A tryptophan on a helix, flanked by a valine and a nearby glutamate, marks this site on phenazine biosynthesis protein PhzB 2 from Actinomycetes. The binder is a nanobody whose three complementarity-determining regions (CDRs) meet this helix and its surroundings. All structures and binding effects described here are predicted rather than measured.

Target sequence: MWNDDHTELRRKNRATVEKYMNTTGQDRLKRHLLFTDDGIGGLWTNDTGKPIAIHGKDRLAAHAVWSLECFPDWVWTNIRIFETDDPNFFWVECDGVGAIRFPGYPEGQYENHFLHSFELADGLIRRQREFMNPFEQLRALGIPVPQVRREGIPT

Starting nanobody: QVQLQESGGGLVQPGSSLRLSCAASGFTFSKYLMAWVRQAPGKGPEWVSSILSNGDYTWYATSVKGRFSISRDNPSKTLYLQMNSLRPEDSAVYYCARVDPWSPDPFNGYRGQGTQVTVSS

Computed backbone of the complex, before any changes:
Amino acid sequence: MWNDDHTELRRKNRATVEKYMNTTGQDRLKRHLLFTDDGIGGLWTNDTGKPIAIHGKDRLAAHAVWSLECFPDWVWTNIRIFETDDPNFFWVECDGVGAIRFPGYPEGQYENHFLHSFELADGLIRRQREFMNPFEQLRALGIPVPQVRREGIPT
Amino acid sequence: QVQLQESGGGLVQPGSSLRLSCAASGFTFSKYLMAWVRQAPGKGPEWVSSILSNGDYTWYATSVKGRFSISRDNPSKTLYLQMNSLRPEDSAVYYCARVDPWSPDPFNGYRGQGTQVTVSS
Repeated sequence: MWNDDHTELRRKNRATVEKYMNTTGQDRLKRHLLFTDDGIGGLWTNDTGKPIAIHGKDRLAAHAVWSLECFPDWVWTNIRIFETDDPNFFWVECDGVGAIRFPGYPEGQYENHFLHSFELADGLIRRQREFMNPFEQLRALGIPVPQVRREGIPT
Repeated sequence: QVQLQESGGGLVQPGSSLRLSCAASGFTFSKYLMAWVRQAPGKGPEWVSSILSNGDYTWYATSVKGRFSISRDNPSKTLYLQMNSLRPEDSAVYYCARVDPWSPDPFNGYRGQGTQVTVSS
């Protein structure tokens, strides 16, 4: 038997993570409401090597508008949520798929593999981090990605 | 070359209305998410409002929701901000911003020179 406060807190936090991962369409414009007022979200992997961290609920709202513009039909698939010993911390493995619409590039179909981490406080997200392969996004936009050959075992 | 030209600012009394305009050129206006940002002296920049490329959805910062209205006219390549019930706290330089798809922060896009709005009695 565990501490019921930790069990209920973990259940509440997991429900928020589930709602984040299952939010689609125009409901994405309300996703910032799942965050604390000073919450942080964004992309931790990209071509620059520096995270794009969006600080605060109003900026996360603006970010959600951007995401609807650039990824209009985005969905997460194959979602697996991993609880940790910390009731306030979760990992998620998933795939993602949808159109990518960056002005100046042909509209493309974009697919990737993702990890997300979630730090929560009493059912609200304090920090969400997205990790993905940025080369897949470049390929979806038709941007050349250098191919690195590796030496194999001689045959 | 991308150009954004804001206009319509001025000195007004509290409770007044102003309409800001932003003329865009040098890019396909109808394909871009647009935003208004503002900056008061000695303060960091503040996001005000965003509008989808097709105009179908708008969003506002909590400080201006219910008082400000963003709109766009894609044929004329113009972005608007209707500001009603103006307060002294709304005094700032207002910038029209083209949101960069590679950087979703509205402060990191192209923006114009800005237009000054001053609300004082």

Numbering is sequential along each chain and follows no antibody scheme. Every mutation is in the nanobody, and each mutant is compared with the template, the best design up to that point.

## Mutant 1

Changing proline 104 to phenylalanine is strongly disfavored by the calculation. This CDR3 proline rests against target Ile52, His63 and Trp66, whereas the mutant cannot be placed reliably. An aromatic ring is probably too bulky for the space.

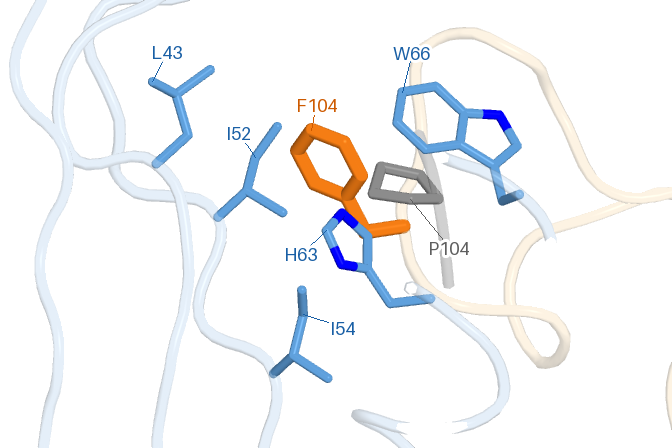
Proline 104 (gray) to phenylalanine (orange), with target residues including Ile52, His63 and Trp66 in blue. In every panel, a dashed line is a polar contact in that particular model; the text goes by what most predictions agree on, which may be fewer bonds.

## Mutant 2

With proline 101 changed to valine, computed binding goes down sharply. In CDR3, the proline touches target Phe102 and Pro103, and its backbone hydrogen-bonds to Trp66. Valine yields no dependable complex, suggesting that the ring holds the backbone in position for that bond.

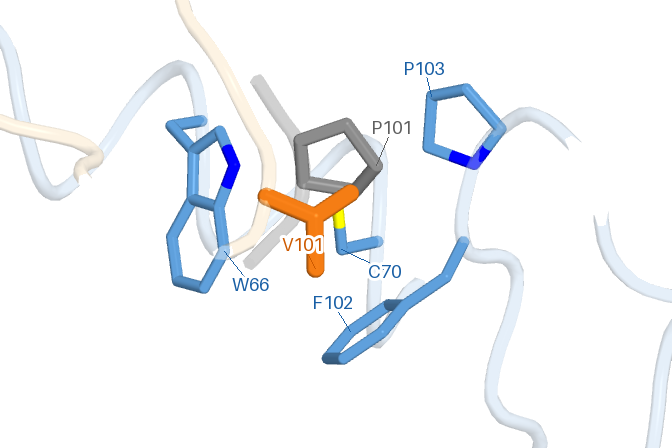
Proline 101 to valine, near target Trp66, Phe102 and Pro103.

## Mutant 3

Mutating leucine 52 to phenylalanine makes the modelled interaction much stronger. At this CDR2 position, leucine reaches only target Glu69, while phenylalanine also covers Val65 and Leu68. Burying more of the nonpolar helix surface plausibly outweighs the lost contact between binder Lys31 and target Pro103. This mutant becomes the template.

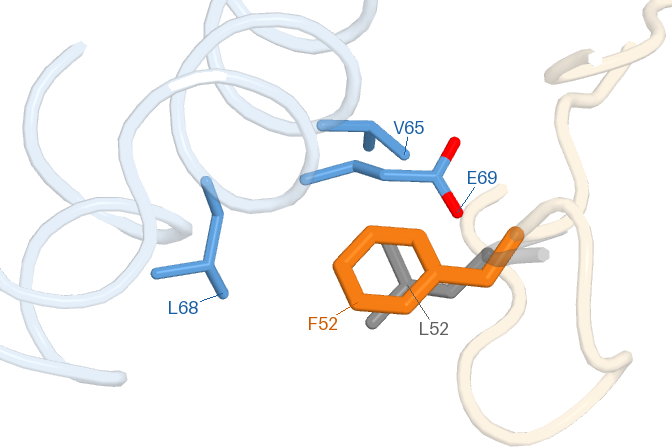
Leucine 52 to phenylalanine, with target Val65, Leu68 and Glu69.

## Mutant 4

A mutant combining serine 103 to threonine, proline 104 to glycine and asparagine 108 to aspartate, all in CDR3, is predicted to bind better. Serine has no persistent partner, but Thr103 meets target Ile52 and makes a backbone hydrogen bond to His63. Gly104 only grazes the surface, giving up proline's packing, and neither residue at 108 engages the target steadily.

Binder Asp105 gains contact with target Ile54, while binder Trp47, Trp59 and Pro101 lose some packing. Glycine may let the loop settle closer, although no single mutation can be credited. All three are carried forward.

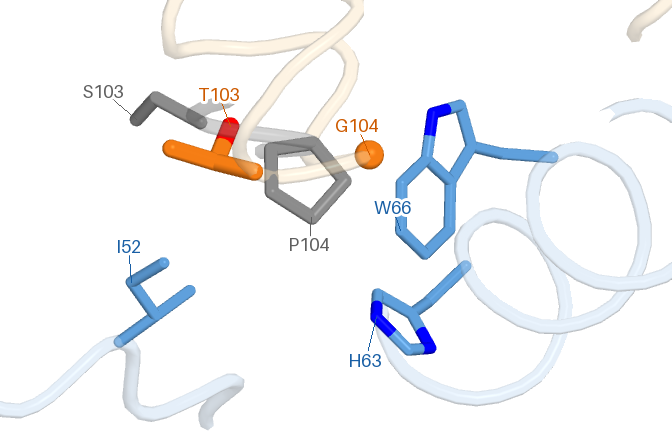
Proline 104 to glycine and serine 103 to threonine, with target Ile52, His63 and Trp66.

## Mutant 5

Together, leucine 33 to lysine, phenylalanine 52 to methionine and aspartate 105 to glutamate greatly weaken the modelled interaction. No reliable arrangement emerges. In the template, Leu33 of CDR1 lies against target Val65, Trp66 and Glu69, binder Phe52 covers the same helix, and binder Asp105 forms a salt bridge with target Arg59. Burying lysine's charge, removing the ring or lengthening the acid could each contribute.

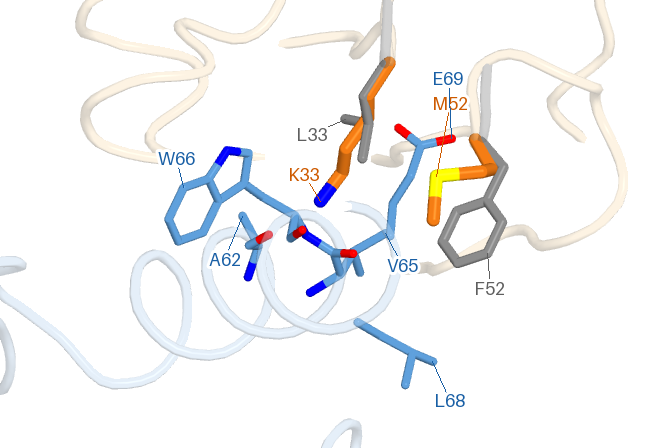
Phenylalanine 52 to methionine and leucine 33 to lysine, overlaid on the template's pose beside target Val65, Trp66, Leu68 and Glu69.

## Mutant 6

The combination of leucine 33 to proline, valine 99 to proline and proline 106 to phenylalanine is heavily disfavored by the calculation. All three positions keep their target partners, including Trp66 for 99 and Ala62 for 106. However, binder Pro101 loses its hydrogen bond to target Trp66 and its contact with Pro103, and binder Trp102 leaves target Leu138. Redistributing prolines may distort CDR3.

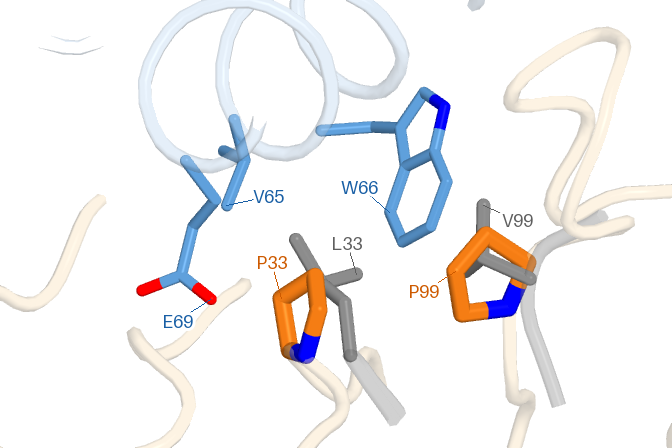
Leucine 33 to proline and valine 99 to proline, with target Val65, Trp66 and Glu69.

## Mutant 7

On changing glycine 104 to alanine, computed binding falls steeply. Glycine just brushes target Ala62, His63 and Trp66, and the alanine mutant has no trustworthy placement. The template's loop may lack room for a methyl group or need backbone angles that favor glycine.

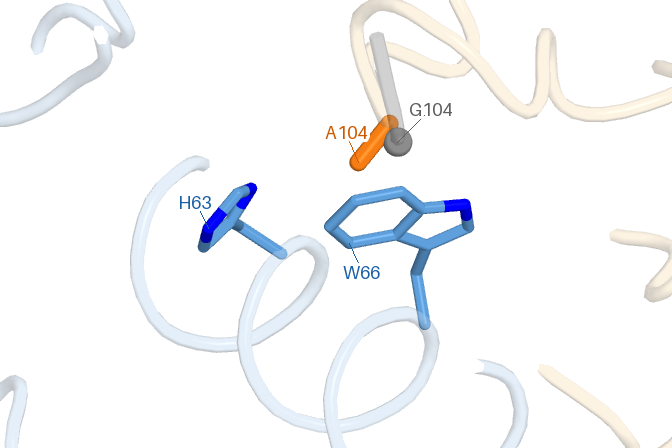
Glycine 104 to alanine, beside target His63 and Trp66.

## Mutant 8

The tyrosine 57 to phenylalanine mutant is predicted to bind better and becomes the template. The CDR2 ring stays against target Leu29 but gives up its hydrogen bond and packing with Gln26. These losses do not explain the gain; possibly the hydroxyl costs more to strip of water than its bond repays.

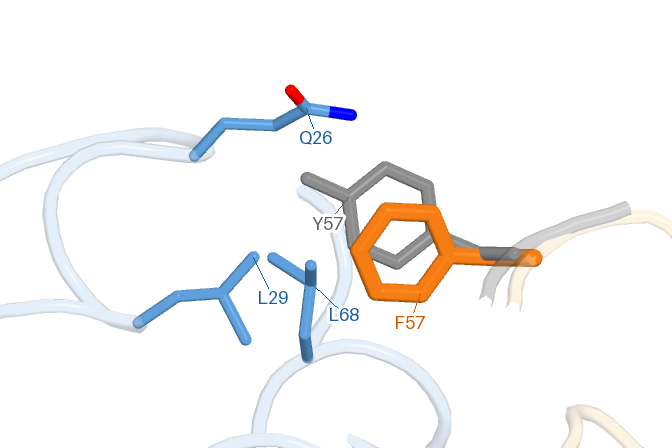
Tyrosine 57 to phenylalanine, with target Gln26, Leu29 and Leu68.

## Mutant 9

After mutation of glycine 104 to threonine, the modelled interaction gets much weaker. Threonine packs against target His63 and Trp66, which glycine only skims, and binder Pro101 regains target Phe102. Yet binder Pro101 and Thr103 both lose their backbone hydrogen bonds, and Thr103 parts from target Ile52. The added side chain seems to displace its neighbors.

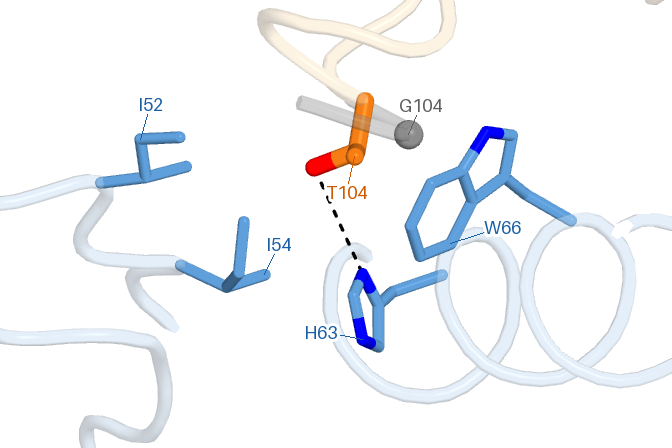
Glycine 104 to threonine, with target Ile52, Ile54, His63 and Trp66.

## Mutant 10

Tyrosine 32 to methionine, phenylalanine 52 to asparagine and proline 101 to leucine give a mutant predicted to bind far worse. Its position on the target is uncertain. In the template, Tyr32 and Pro101 both lean on target Pro103, while Phe52 covers a largely nonpolar patch likely ill suited to asparagine. The individual effects cannot be separated.

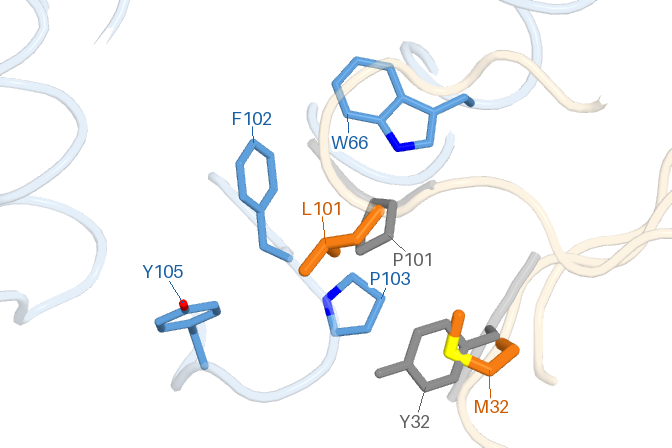
Proline 101 to leucine and tyrosine 32 to methionine, near target Trp66, Phe102 and Pro103.

## Mutant 11

Mutating phenylalanine 52 to alanine sends computed binding far down. Alanine no longer reaches target Val65 or Leu68 and scarcely meets Glu69, and the binder's framework Trp47 loses target Ala61. Alongside the leucine comparison, this suggests that position 52 needs a broad hydrophobic side chain.

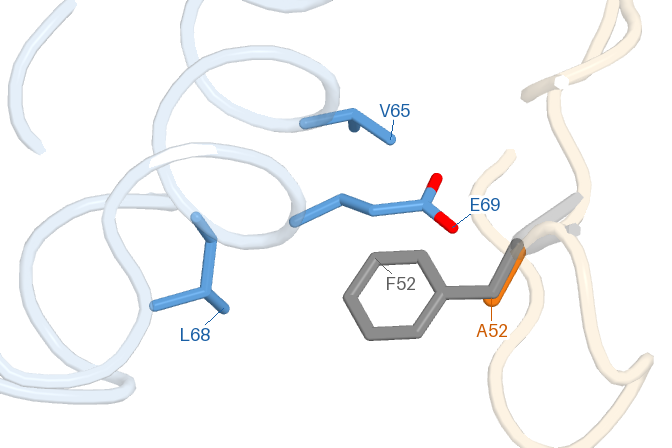
Phenylalanine 52 to alanine, with target Val65, Leu68 and Glu69.

## Mutant 12

Serine 50 to leucine, in CDR2, is strongly disfavored by the calculation. Leucine keeps serine's contact with target Val65 and adds Ala62, but binder Trp47, Phe57 and Trp59 change their packing, and the salt bridge from binder Asp105 to target Arg59 disappears. The extra bulk may act as a wedge that shifts the interface.

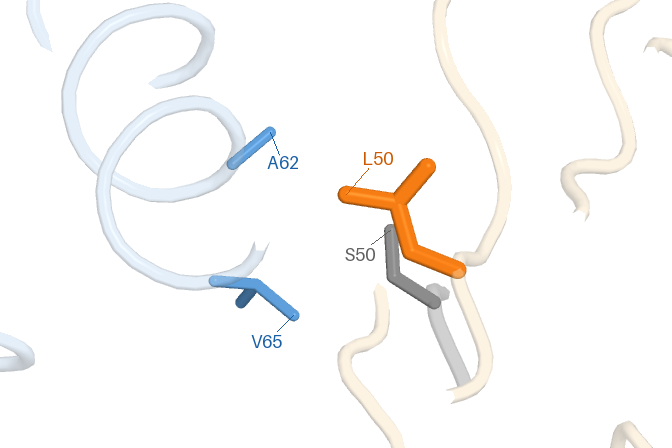
Serine 50 to leucine, beside target Ala62 and Val65.

## Mutant 13

With leucine 33 to proline, phenylalanine 57 to leucine and glycine 104 to valine, the modelled interaction weakens greatly. Pro33 retains target Trp66 but loses Val65 and Glu69. Leu57 touches target Gln26 as well as Leu29, and Val104 now grazes target Ile52 and Ala53.

Binder Pro101 loses its hydrogen bond, binder Trp102 loses target Tyr105 and Ile143, and binder Glu46 approaches the like-charged target Asp58. No one mutation can be blamed for these widespread changes.

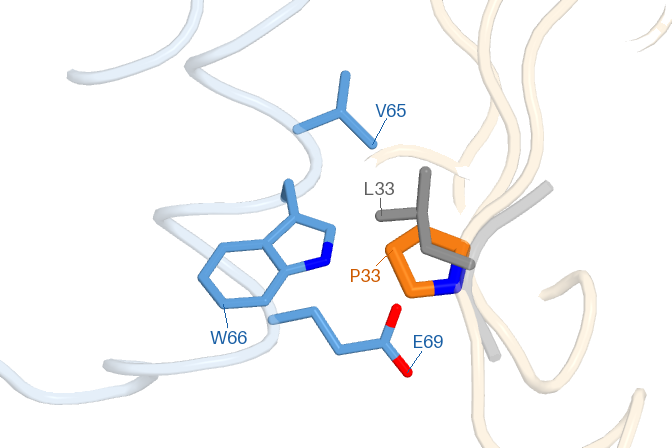
Leucine 33 to proline, with target Val65, Trp66 and Glu69.

## Mutant 14

Combining leucine 33 to valine, serine 53 to glycine and aspartate 105 to proline lowers computed binding sharply. The model settles on no credible complex. Valine shortens a side chain facing the helix, glycine removes the hydroxyl from a residue hydrogen-bonded to target Glu69, and proline cannot form the salt bridge with target Arg59. Any of these may matter.

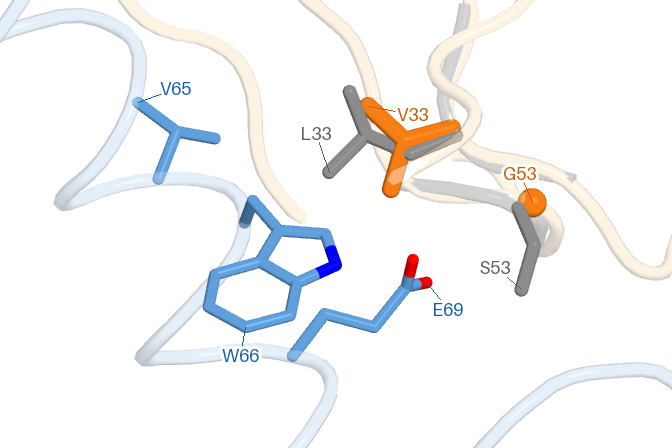
Leucine 33 to valine and serine 53 to glycine, superimposed on the template's pose with target Val65, Trp66 and Glu69.

## Mutant 15

The mutant carrying phenylalanine 57 to arginine, glycine 104 to alanine and phenylalanine 107 to leucine is predicted to bind much worse. Arg57 leaves target Leu29 and hardly reaches Gln26, while Leu107 keeps the contact with target Arg59. Ala104 presses on target Trp66, and binder Thr103 loses both its Ile52 contact and its His63 hydrogen bond. This resembles the effect of threonine at 104, although the other mutations may contribute.

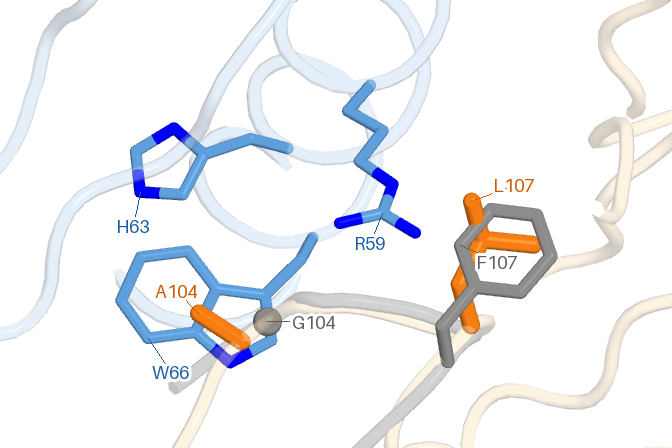
Glycine 104 to alanine and phenylalanine 107 to leucine, with target Arg59, His63 and Trp66.

## What the predictions favor

The best design overall is mutant 8, predicted to bind far better than the start. It carries leucine 52 to phenylalanine, tyrosine 57 to phenylalanine, serine 103 to threonine, proline 104 to glycine and asparagine 108 to aspartate.

Final nanobody: QVQLQESGGGLVQPGSSLRLSCAASGFTFSKYLMAWVRQAPGKGPEWVSSIFSNGDFTWYATSVKGRFSISRDNPSKTLYLQMNSLRPEDSAVYYCARVDPWTGDPFDGYRGQGTQVTVSS

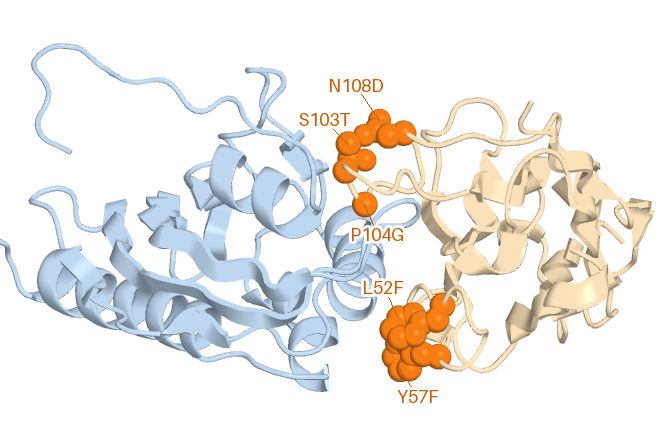
The whole final complex, with the target pale blue, the binder pale orange and side chains that differ from the start as orange spheres.

In this confidently modelled interface, the predictions favor hydrophobic cover of the target helix around Val65, supplied by binder Leu33, Phe52, Trp47 and Trp59, with binder Phe57 against target Leu29. Binder Trp102, never varied, occupies a patch formed by target Phe102, Tyr105, Leu138, Leu141 and Ile143. The polar links are hydrogen bonds from binder Ser53, Pro101 and Thr103 to target Glu69, Trp66 and His63, respectively, and the salt bridge between binder Asp105 and target Arg59.

Single mutations most directly support phenylalanine at binder positions 52 and 57, a small residue at 50, proline at 101 and, in this loop, glycine at 104. The predictions argue against shrinking position 52, replacing Pro101, or adding bulk at 50 or 104, where extra packing can come at the cost of polar links elsewhere.